Designing a minibinder against the chemotaxis protein CheX

An exposed beta strand poses a double chemical problem: its backbone offers hydrogen bonds only to a precisely aligned partner, while the side chains around it need compatible neighbours. At this site on CheX, a chemotaxis protein from a Chloroflexota bacterium, a strand rich in valine and leucine follows a pair of prolines and lies beside a helix bearing glutamates.

The target sequence, possibly one domain of the protein, was: MKAEFVNAFLTPALDVWKKELGQDLTYNGAHSMSGTFTTEDLTAIIGVTGGLKGNVFYELSNATALAVAGVMCGTTFEELDEVGMSAIGELANIITGNATIELAAAQYVCDISPPVLLSRGAHISVTNPQIRASFESAIGAMSIRIGLTEAAARQAA

The 65-residue starting binder was: MTITATYLKNVLEALKAVKANPGAQLRAEPETEEDKRLVERMIKDFEEKYGVTIPYRIVLVPRHQ

The predicted pose of the binder on its target:
């Protein structure tokens, strides 16, 4: 997987986190991953198709998810209800949408699916290589797991 | 693969993950009534095929900004 696919998510993650949550997000690096992984307490999954194909996973602990939802909704959550879960899905959608603008500038015109959310740790099997980018802020940590590959035969070189 | 097909593939993979981990719950946010009906049918077919009950929510969420 090309580093530019991961890099397309870095600035949008920082900018959206600041804009939506009023918090600075610090990038802590990335690691290559493969095979089955256990999701965090809350995972949002967004599909990507077009110039690239695959998935992007947003991973948060319950504590981080409650804090994020609280800021986005202007309230305090003791558990994620329908409104809080919707806020997490929206955050993931905004970051991914902005990342597709970066990808389009790099000549990969992509579309994204609606999010699918998993609310407790689960084992997810993946066949493609992934990179997990780790971030932290004053209200908690977040990871973006990126598994994108070029679509077949888009353009000959 | 269409964006709808990509979305339904992700729902299927999430169903498999929840089946393998009974503590997990799935939430789907289809953008259209047609996609909502497809997701509902997929989940019901999955539950019948494997003889399981999947904890899930489906909420129609048109266009995000």
């Amino acid at each position: 997987m090309k580093a530019e696919f991961v890099n397309a998510f870095l600035t949008p993650a920082l900018d959206v986190w600041k804009k939506e949550l009023g918090q600075d997000l610090t990038y802590n690096g990335a690691h290559s991953m493969s095979g089955t992984f256990t999701t965090e307490d809350l995972t949002a999954i967004i599909g990507v198709t077009g110039g690239l194909k695959g998935n992007v996973f947003y991973e948060l602990s319950n504590a981080t998810a409650l804090a994020v939802a609280g800021v986005m909704c202007g309230t305090t959550f003791e558990e994620l209800d329908e409104v809080g879960m919707s806020a997490i899905g929206e955050l993931a959608n905004i970051i991914t949408g902005n990342a597709t603008i970066e990808l389009a500038a790099a000549q990969y015109v992509c579309d994204i699916s609606p999010p699918v959310l998993l609310s407790r740790g689960a084992h997810i099997s993946v066949t493609n290589p992934q990179i997990r980018a780790s971030f932290e802020s004053a209200i908690g940590a977040m990871s973006i797991r990126i598994g994108l590959t070029e679509a077949a035969a888009r353009q000959a070189a | 693969m269409t964006i709808t097909a990509t979305y339904l593939k992700n729902v299927l993979e999430a169903l498999k993950a929840v089946k393998a981990n009974p503590g997990a719950q799935l939430r789907a946010e289809p953008e259209t009534e047609e996609d909502k009906r497809l997701v509902e049918r997929m989940i019901k077919d999955f539950e019948e095929k494997y003889g399981v009950t999947i904890p899930y929510r489906i909420v129609l969420v048109p266009r995000h900004q």

Nothing was measured in a laboratory; every structure was predicted, and every effect was judged from the computed interface.

The binder's first helix lay across the target's strands, and its first strand ran alongside target L117. Each variant introduced several swaps into the template, meaning the best design so far, which at first was the starting binder.

The first variant combined three loop swaps, N21Y, A24W and H64F. Binder N21 had hydrogen-bonded to the backbone of target G121, while A24 grazed target R120 and H64 grazed target E90. Predicted affinity fell sharply. The binder could not be placed reliably, perhaps because two large rings crowded the target loop around G121.

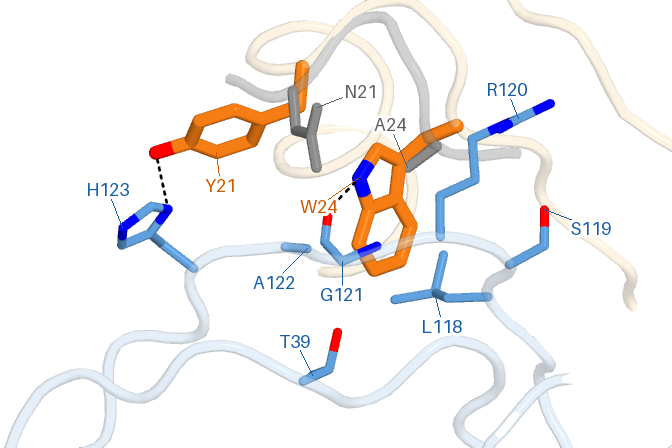
Binder swaps A24W and N21Y near target R120, G121 and A122, with old side chains gray, new ones orange and target residues blue. The close-ups each come from a single predicted structure, whose polar contacts are dashed; some don't hold up in repeat predictions, and the text doesn't count them.

Next came V11R and A17V in the first helix, with Q25R in the following loop. V11 and A17 had only skimmed the target, whereas Q25 paired its backbone with target S119. This variant was expected to be a weaker binder. It docked differently, with V17 against target I45 and V116 and neither arginine in lasting contact. A larger hydrophobic group at 17 may have encouraged the shift.

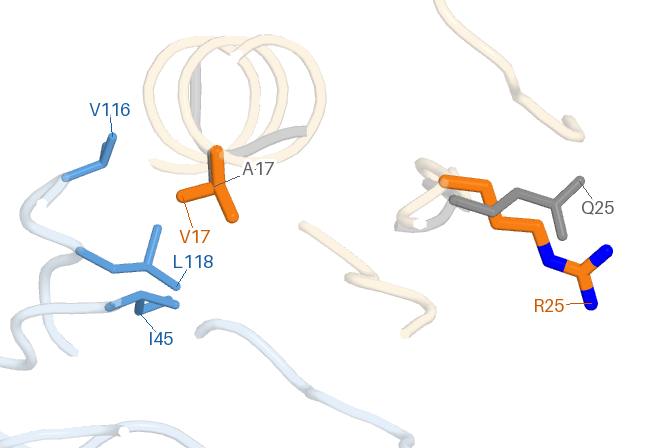
Binder swaps A17V and Q25R with target I45, V116 and L118.

A17L and H64Q, at lightly touching positions, accompanied R27Y in the first strand. R27 had formed a salt bridge with target E82, rested on target M85 and L117, and bonded to the latter's backbone. A large fall in predicted affinity followed. The binder moved, pairing Y27 with target H123 and setting L17 against target I45, V116 and I124. Losing the original strand alignment was probably costly, though the tyrosine alone cannot be blamed.

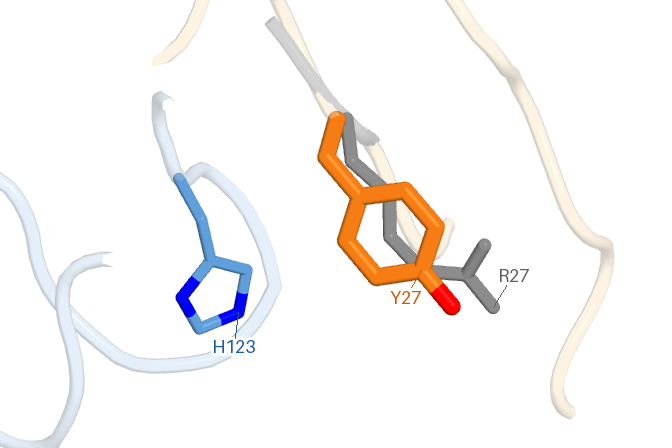
Binder swap R27Y with target H123.

Another variant replaced the same salt-bridging arginine through R27E, alongside E13D and H64F. Binder E13 had brushed target S125. Predicted affinity dropped steeply. In an altered pose, E27 paired with target H123 and D13 met target V116. Repulsion between the new glutamate and target E82 could have helped displace the strand.

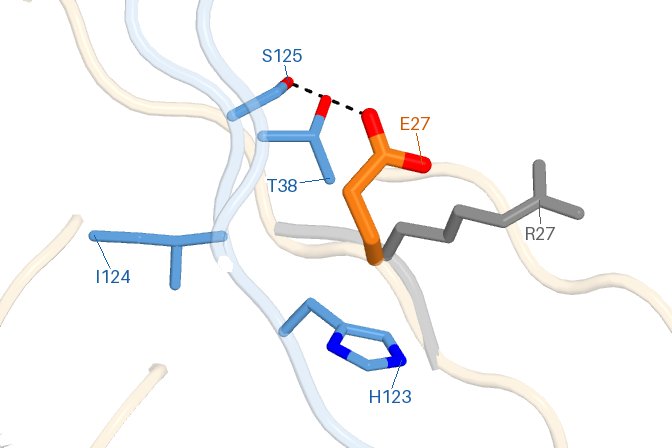
Binder swap R27E with target H123, I124 and S125.

Y7D in the first helix came with H64R and Q65R in the tail. Y7 had rested on target S113, P114 and V116, while both tail residues just reached target N93. Predicted affinity fell. The binder settled differently, with D7 only grazing target G121 and the arginines finding no stable partner. A short, charged side chain probably suits the proline and valine surface poorly.

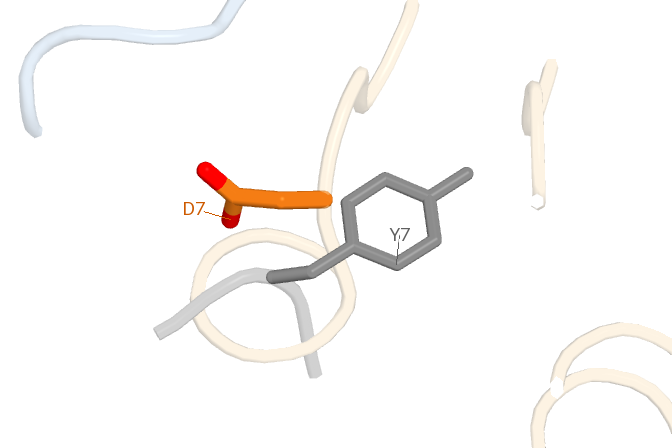
Binder swap Y7D, with no target residue close enough to be drawn.

N10Y, A28Y and E29I were tried together. In the first helix, N10 had hydrogen-bonded to target N55 and leaned on target I45; A28 and E29 made glancing contacts around target P115. The result was expected to be a much weaker binder. No dependable pose emerged, suggesting that the tyrosines fitted poorly or that the asparagine's bond mattered.

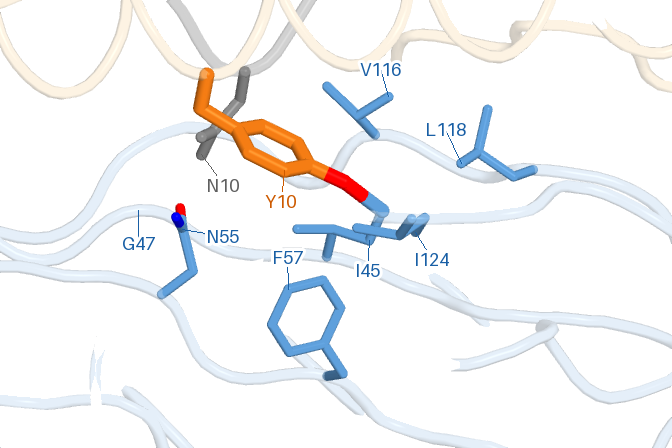
Binder swap N10Y with target I45, G47 and N55.

A14V and A17K were then combined with R27E. Binder A14 had sat against target L118, A17 had skimmed the same leucine, and R27 had held the salt bridge to target E82. Predicted affinity fell a long way, and the binder's placement became uncertain. Extra bulk on the helix face and an acid beside target E82 were both plausible causes.

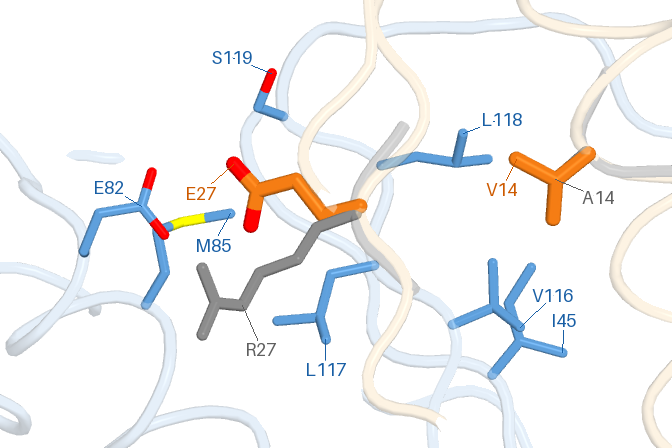
Binder swaps R27E and A14V with target E82, M85, L117 and L118.

The swaps N10A, A14W and A17W all lay in the first helix, where N10 had bonded to target N55 and the two alanines faced target L118. This variant was expected to bind far more weakly. With no trustworthy pose, its contacts could not be read. The alanines probably let the helix lie close to the target's sheet, leaving little room for tryptophan, and alanine at 10 could not supply the side-chain hydrogen bond.

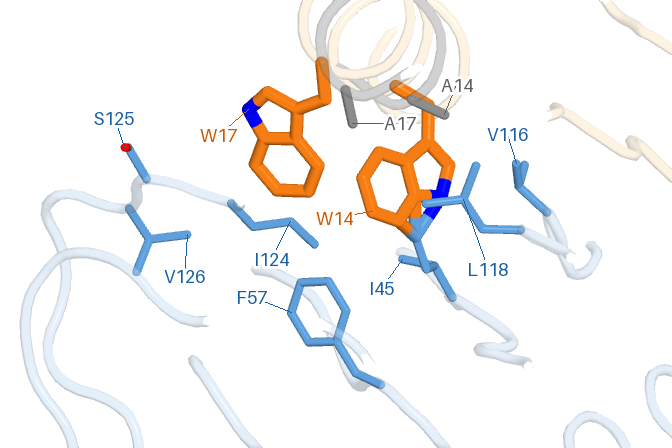
Binder swaps A14W and A17W with target I45, V116, L118 and I124.

Y7L replaced the ring that lay on target S113, P114 and V116, while K36L and M42A changed second-helix residues with no lasting target contact. Predicted affinity rose, and this variant became the template, carrying all three swaps forward. L7 kept only the contact with target P114, and binder I3 and L26 lost some packing. However, binder E29 gained a backbone hydrogen bond to target P115, and T6 reached target S113. The smaller leucine may have let the strand pairing extend, although the second-helix swaps could have acted through the binder's own fold.

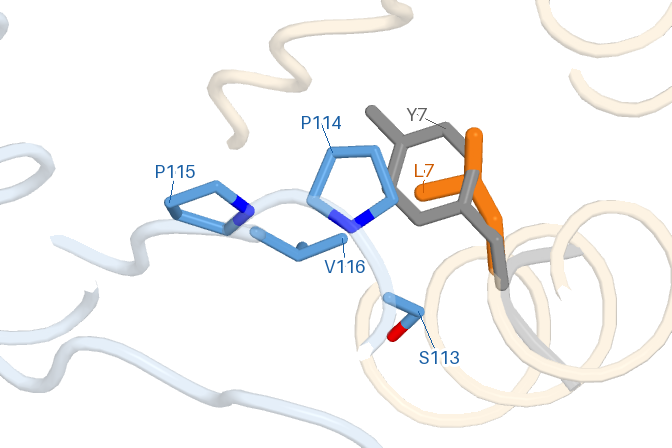
Binder swap Y7L with target S113, P114, P115 and V116.

On this template, N21E, R27E and R63K were tested. N21 had bonded to the backbone of target R120 and G121, while R27 and the tail residue R63 formed salt bridges with target E82 and E90, respectively. The loss in predicted affinity was large, and no reliable complex was found. Every variant containing R27E had fared badly, consistent with repulsion from target E82, though that swap was never made alone.

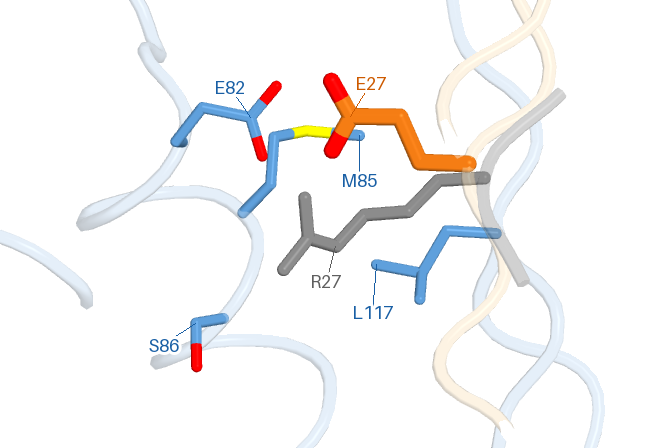
Binder swap R27E with target E82, M85, S86 and L117.

L7K and A20Q in the first helix were joined by R57E in the second strand. L7 had touched target P114, A20 had no regular partner, and R57 had made a salt bridge with target E82. A weaker binder was predicted. In a changed pose, Q20 lay against target V116, while K7 and E57 held no persistent contact. Placing a charge by the proline and reversing the one by the glutamate may each have unsettled the earlier arrangement.

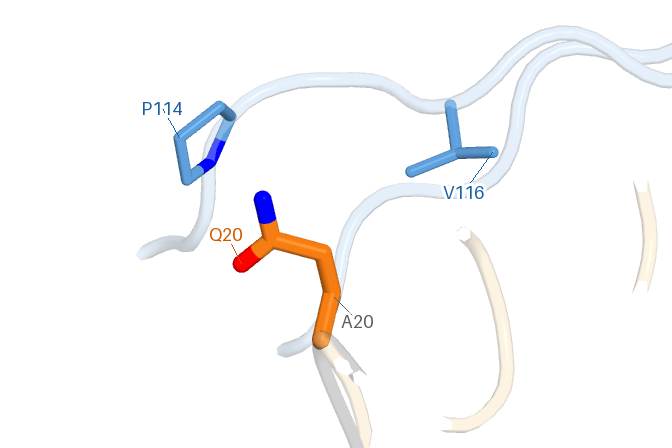
Binder swap A20Q with target P114 and V116.

Q25E, R27F and E29M ran along the first strand and its flanks. The old residues had paired their backbones with target S119, L117 and P115, respectively, and R27 also engaged target E82 and M85. The variant was expected to be a stronger binder, and all three swaps entered the template. Those backbone bonds survived. F27 lay against target E82, M85, S86 and L117, and M29 spread over target S86, G89, E90 and P115. Binder L26 also regained target V116, and V59 met target E82. Broader nonpolar packing between the target's helix and strand apparently outweighed the lost salt bridge; even glutamates offer a stretch of carbon to lean on.

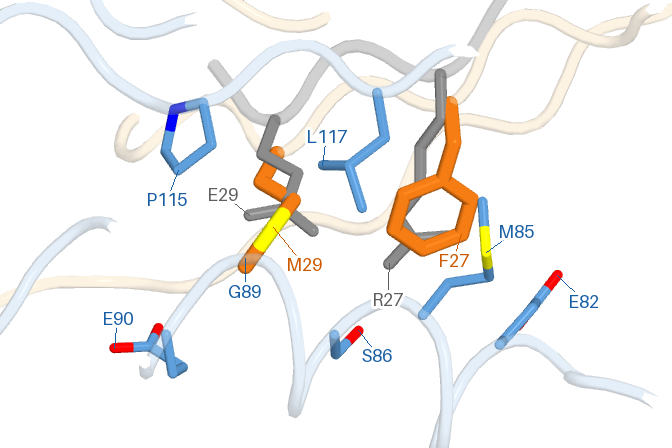
Binder swaps R27F and E29M with target E82, M85, S86, G89, E90, P115 and L117.

F27V, P30G and V59N followed. F27 had spanned the target's helix and strand, P30 had brushed target P114, and V59 had rested on target E82. Predicted affinity dropped sharply. V27 kept its backbone bond but packed only against target M85, while N59 added a hydrogen bond to target S86. Valine was probably too short to fill the ring's space, and glycine may have loosened the loop.

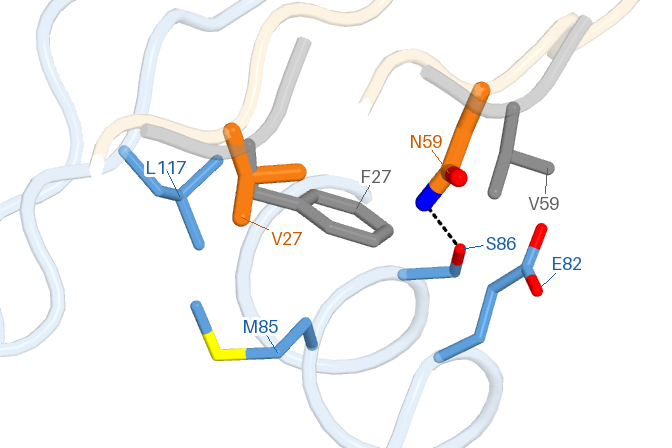
Binder swaps F27V and V59N with target E82, M85, S86 and L117.

E25Q and F27R restored two starting residues, in company with R57E. E25 had paired with target S119, and both F27 and R57 had leaned on target E82. This was expected to be a much weaker binder. R27 hydrogen-bonded to target S86 and the backbone of E82, but lacked the ring's packing on target L117. E57 scarcely reached target E82, and M29 lost target E90. Reduced packing and charge repulsion were both likely contributors.

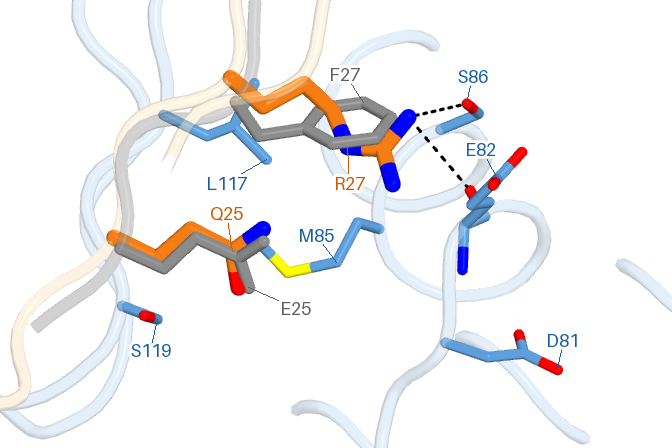
Binder swaps F27R and E25Q with target E82, M85, S86, L117 and S119.

A14E, A24I and L26F each enlarged a contacting side chain: A14 had touched target L118, A24 target R120, and L26 target V116. Predicted affinity fell steeply, leaving no credible pose. These close-fitting positions may have had no room to spare, and a glutamate pressed against leucine would also pay to shed its water.

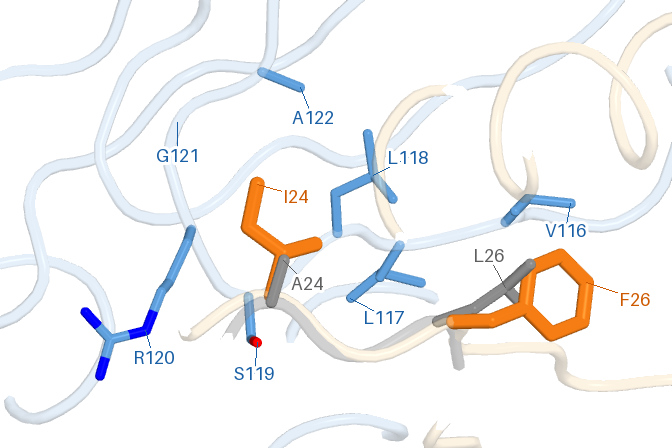
Binder swaps A24I and L26F with target V116, L118 and R120.

Another set of loop swaps comprised A24V, M29R and R63N. A24 had sat against target R120, M29 had covered target S86, G89, E90 and P115, and R63 now only grazed target N93. The outcome was a large drop in predicted affinity. R29 formed a salt bridge with target E90 and a hydrogen bond to target S86, but left target G89. V24 reached target L118, while binder A14 lost that leucine and N21 lost its bond to target G121. The new polar contacts seemingly could not repay the disturbed fit.

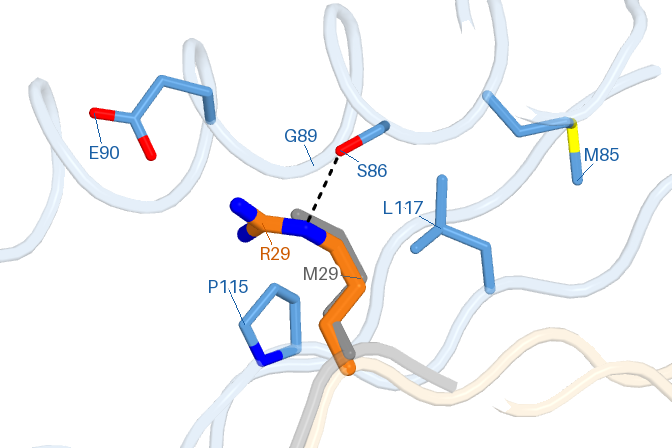
Binder swap M29R with target S86, G89, E90 and P115.

L7F and E31R changed two residues that had touched target P114, and E25Q changed the one paired with target S119. Predicted affinity was essentially unchanged, so the template stayed. F7 reached both target P114 and V116, R31 bonded to the backbone of target I112 and S113, and Q25 kept its pairing. Binder I3 gained packing while T6 and M29 lost some, so gains and losses may have cancelled.

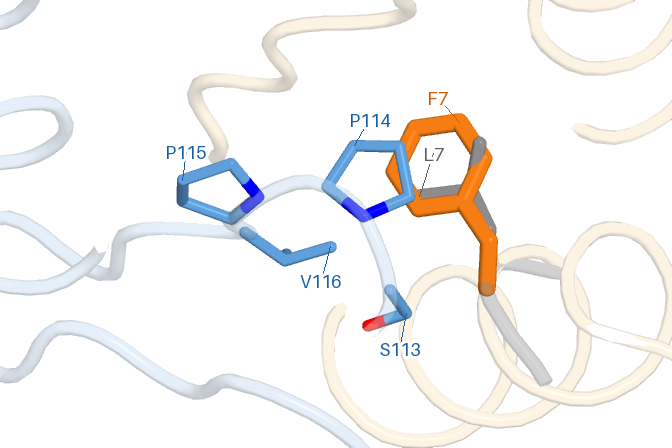
Binder swap L7F with target S113, P114, P115 and V116.

E25M, L26N and R57K were introduced together. E25 had bonded through its backbone to target S119, L26 had rested on target V116, and R57 on target E82. The variant was expected to be a far weaker binder and could not be docked with confidence. Asparagine is polar and a poor strand former, which makes L26N a reasonable suspect, but no contacts were available to settle the cause.

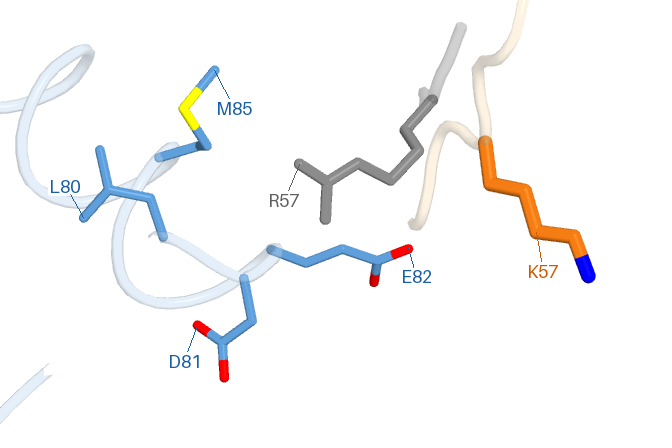
Binder swap R57K with target L80, D81, E82 and M85.

The best design overall carried Y7L, Q25E, R27F, E29M, K36L and M42A. Its interface was modelled confidently, and it was expected to be a much stronger binder than the start.

Its sequence was: MTITATLLKNVLEALKAVKANPGAELFAMPETEEDLRLVERAIKDFEEKYGVTIPYRIVLVPRHQ

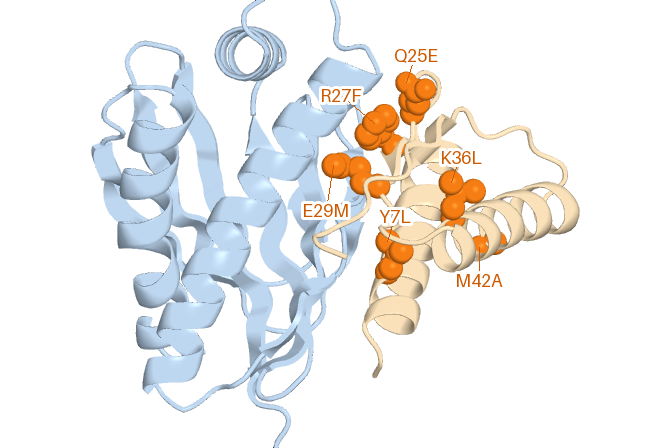
The whole final complex, with the target pale blue, the binder pale orange and the side chains that differ from the start as orange spheres.

Against this target, the predictions favor a binder strand held in register, with the backbones of positions 25, 27 and 29 bonded to target S119, L117 and P115. They favor large nonpolar side chains facing the target's helix, namely phenylalanine at 27 together with methionine at 29, while either glutamate or glutamine serves at 25. Position 7 appears to want a hydrophobic group, leucine or phenylalanine, against target P114. The preferred design also kept asparagines at 10 and 21 for hydrogen bonds, small alanines at 14, 17 and 24, leucine at 26 against target V116, and arginine at 57 beside target E82.

Because swaps always came in groups, the cautions are inferences. The predictions disfavor glutamate at 27 or 57, charge at 7, added bulk at the three alanines, a short side chain at 27, and polar replacements at 26 or 29, even where a new salt bridge is on offer.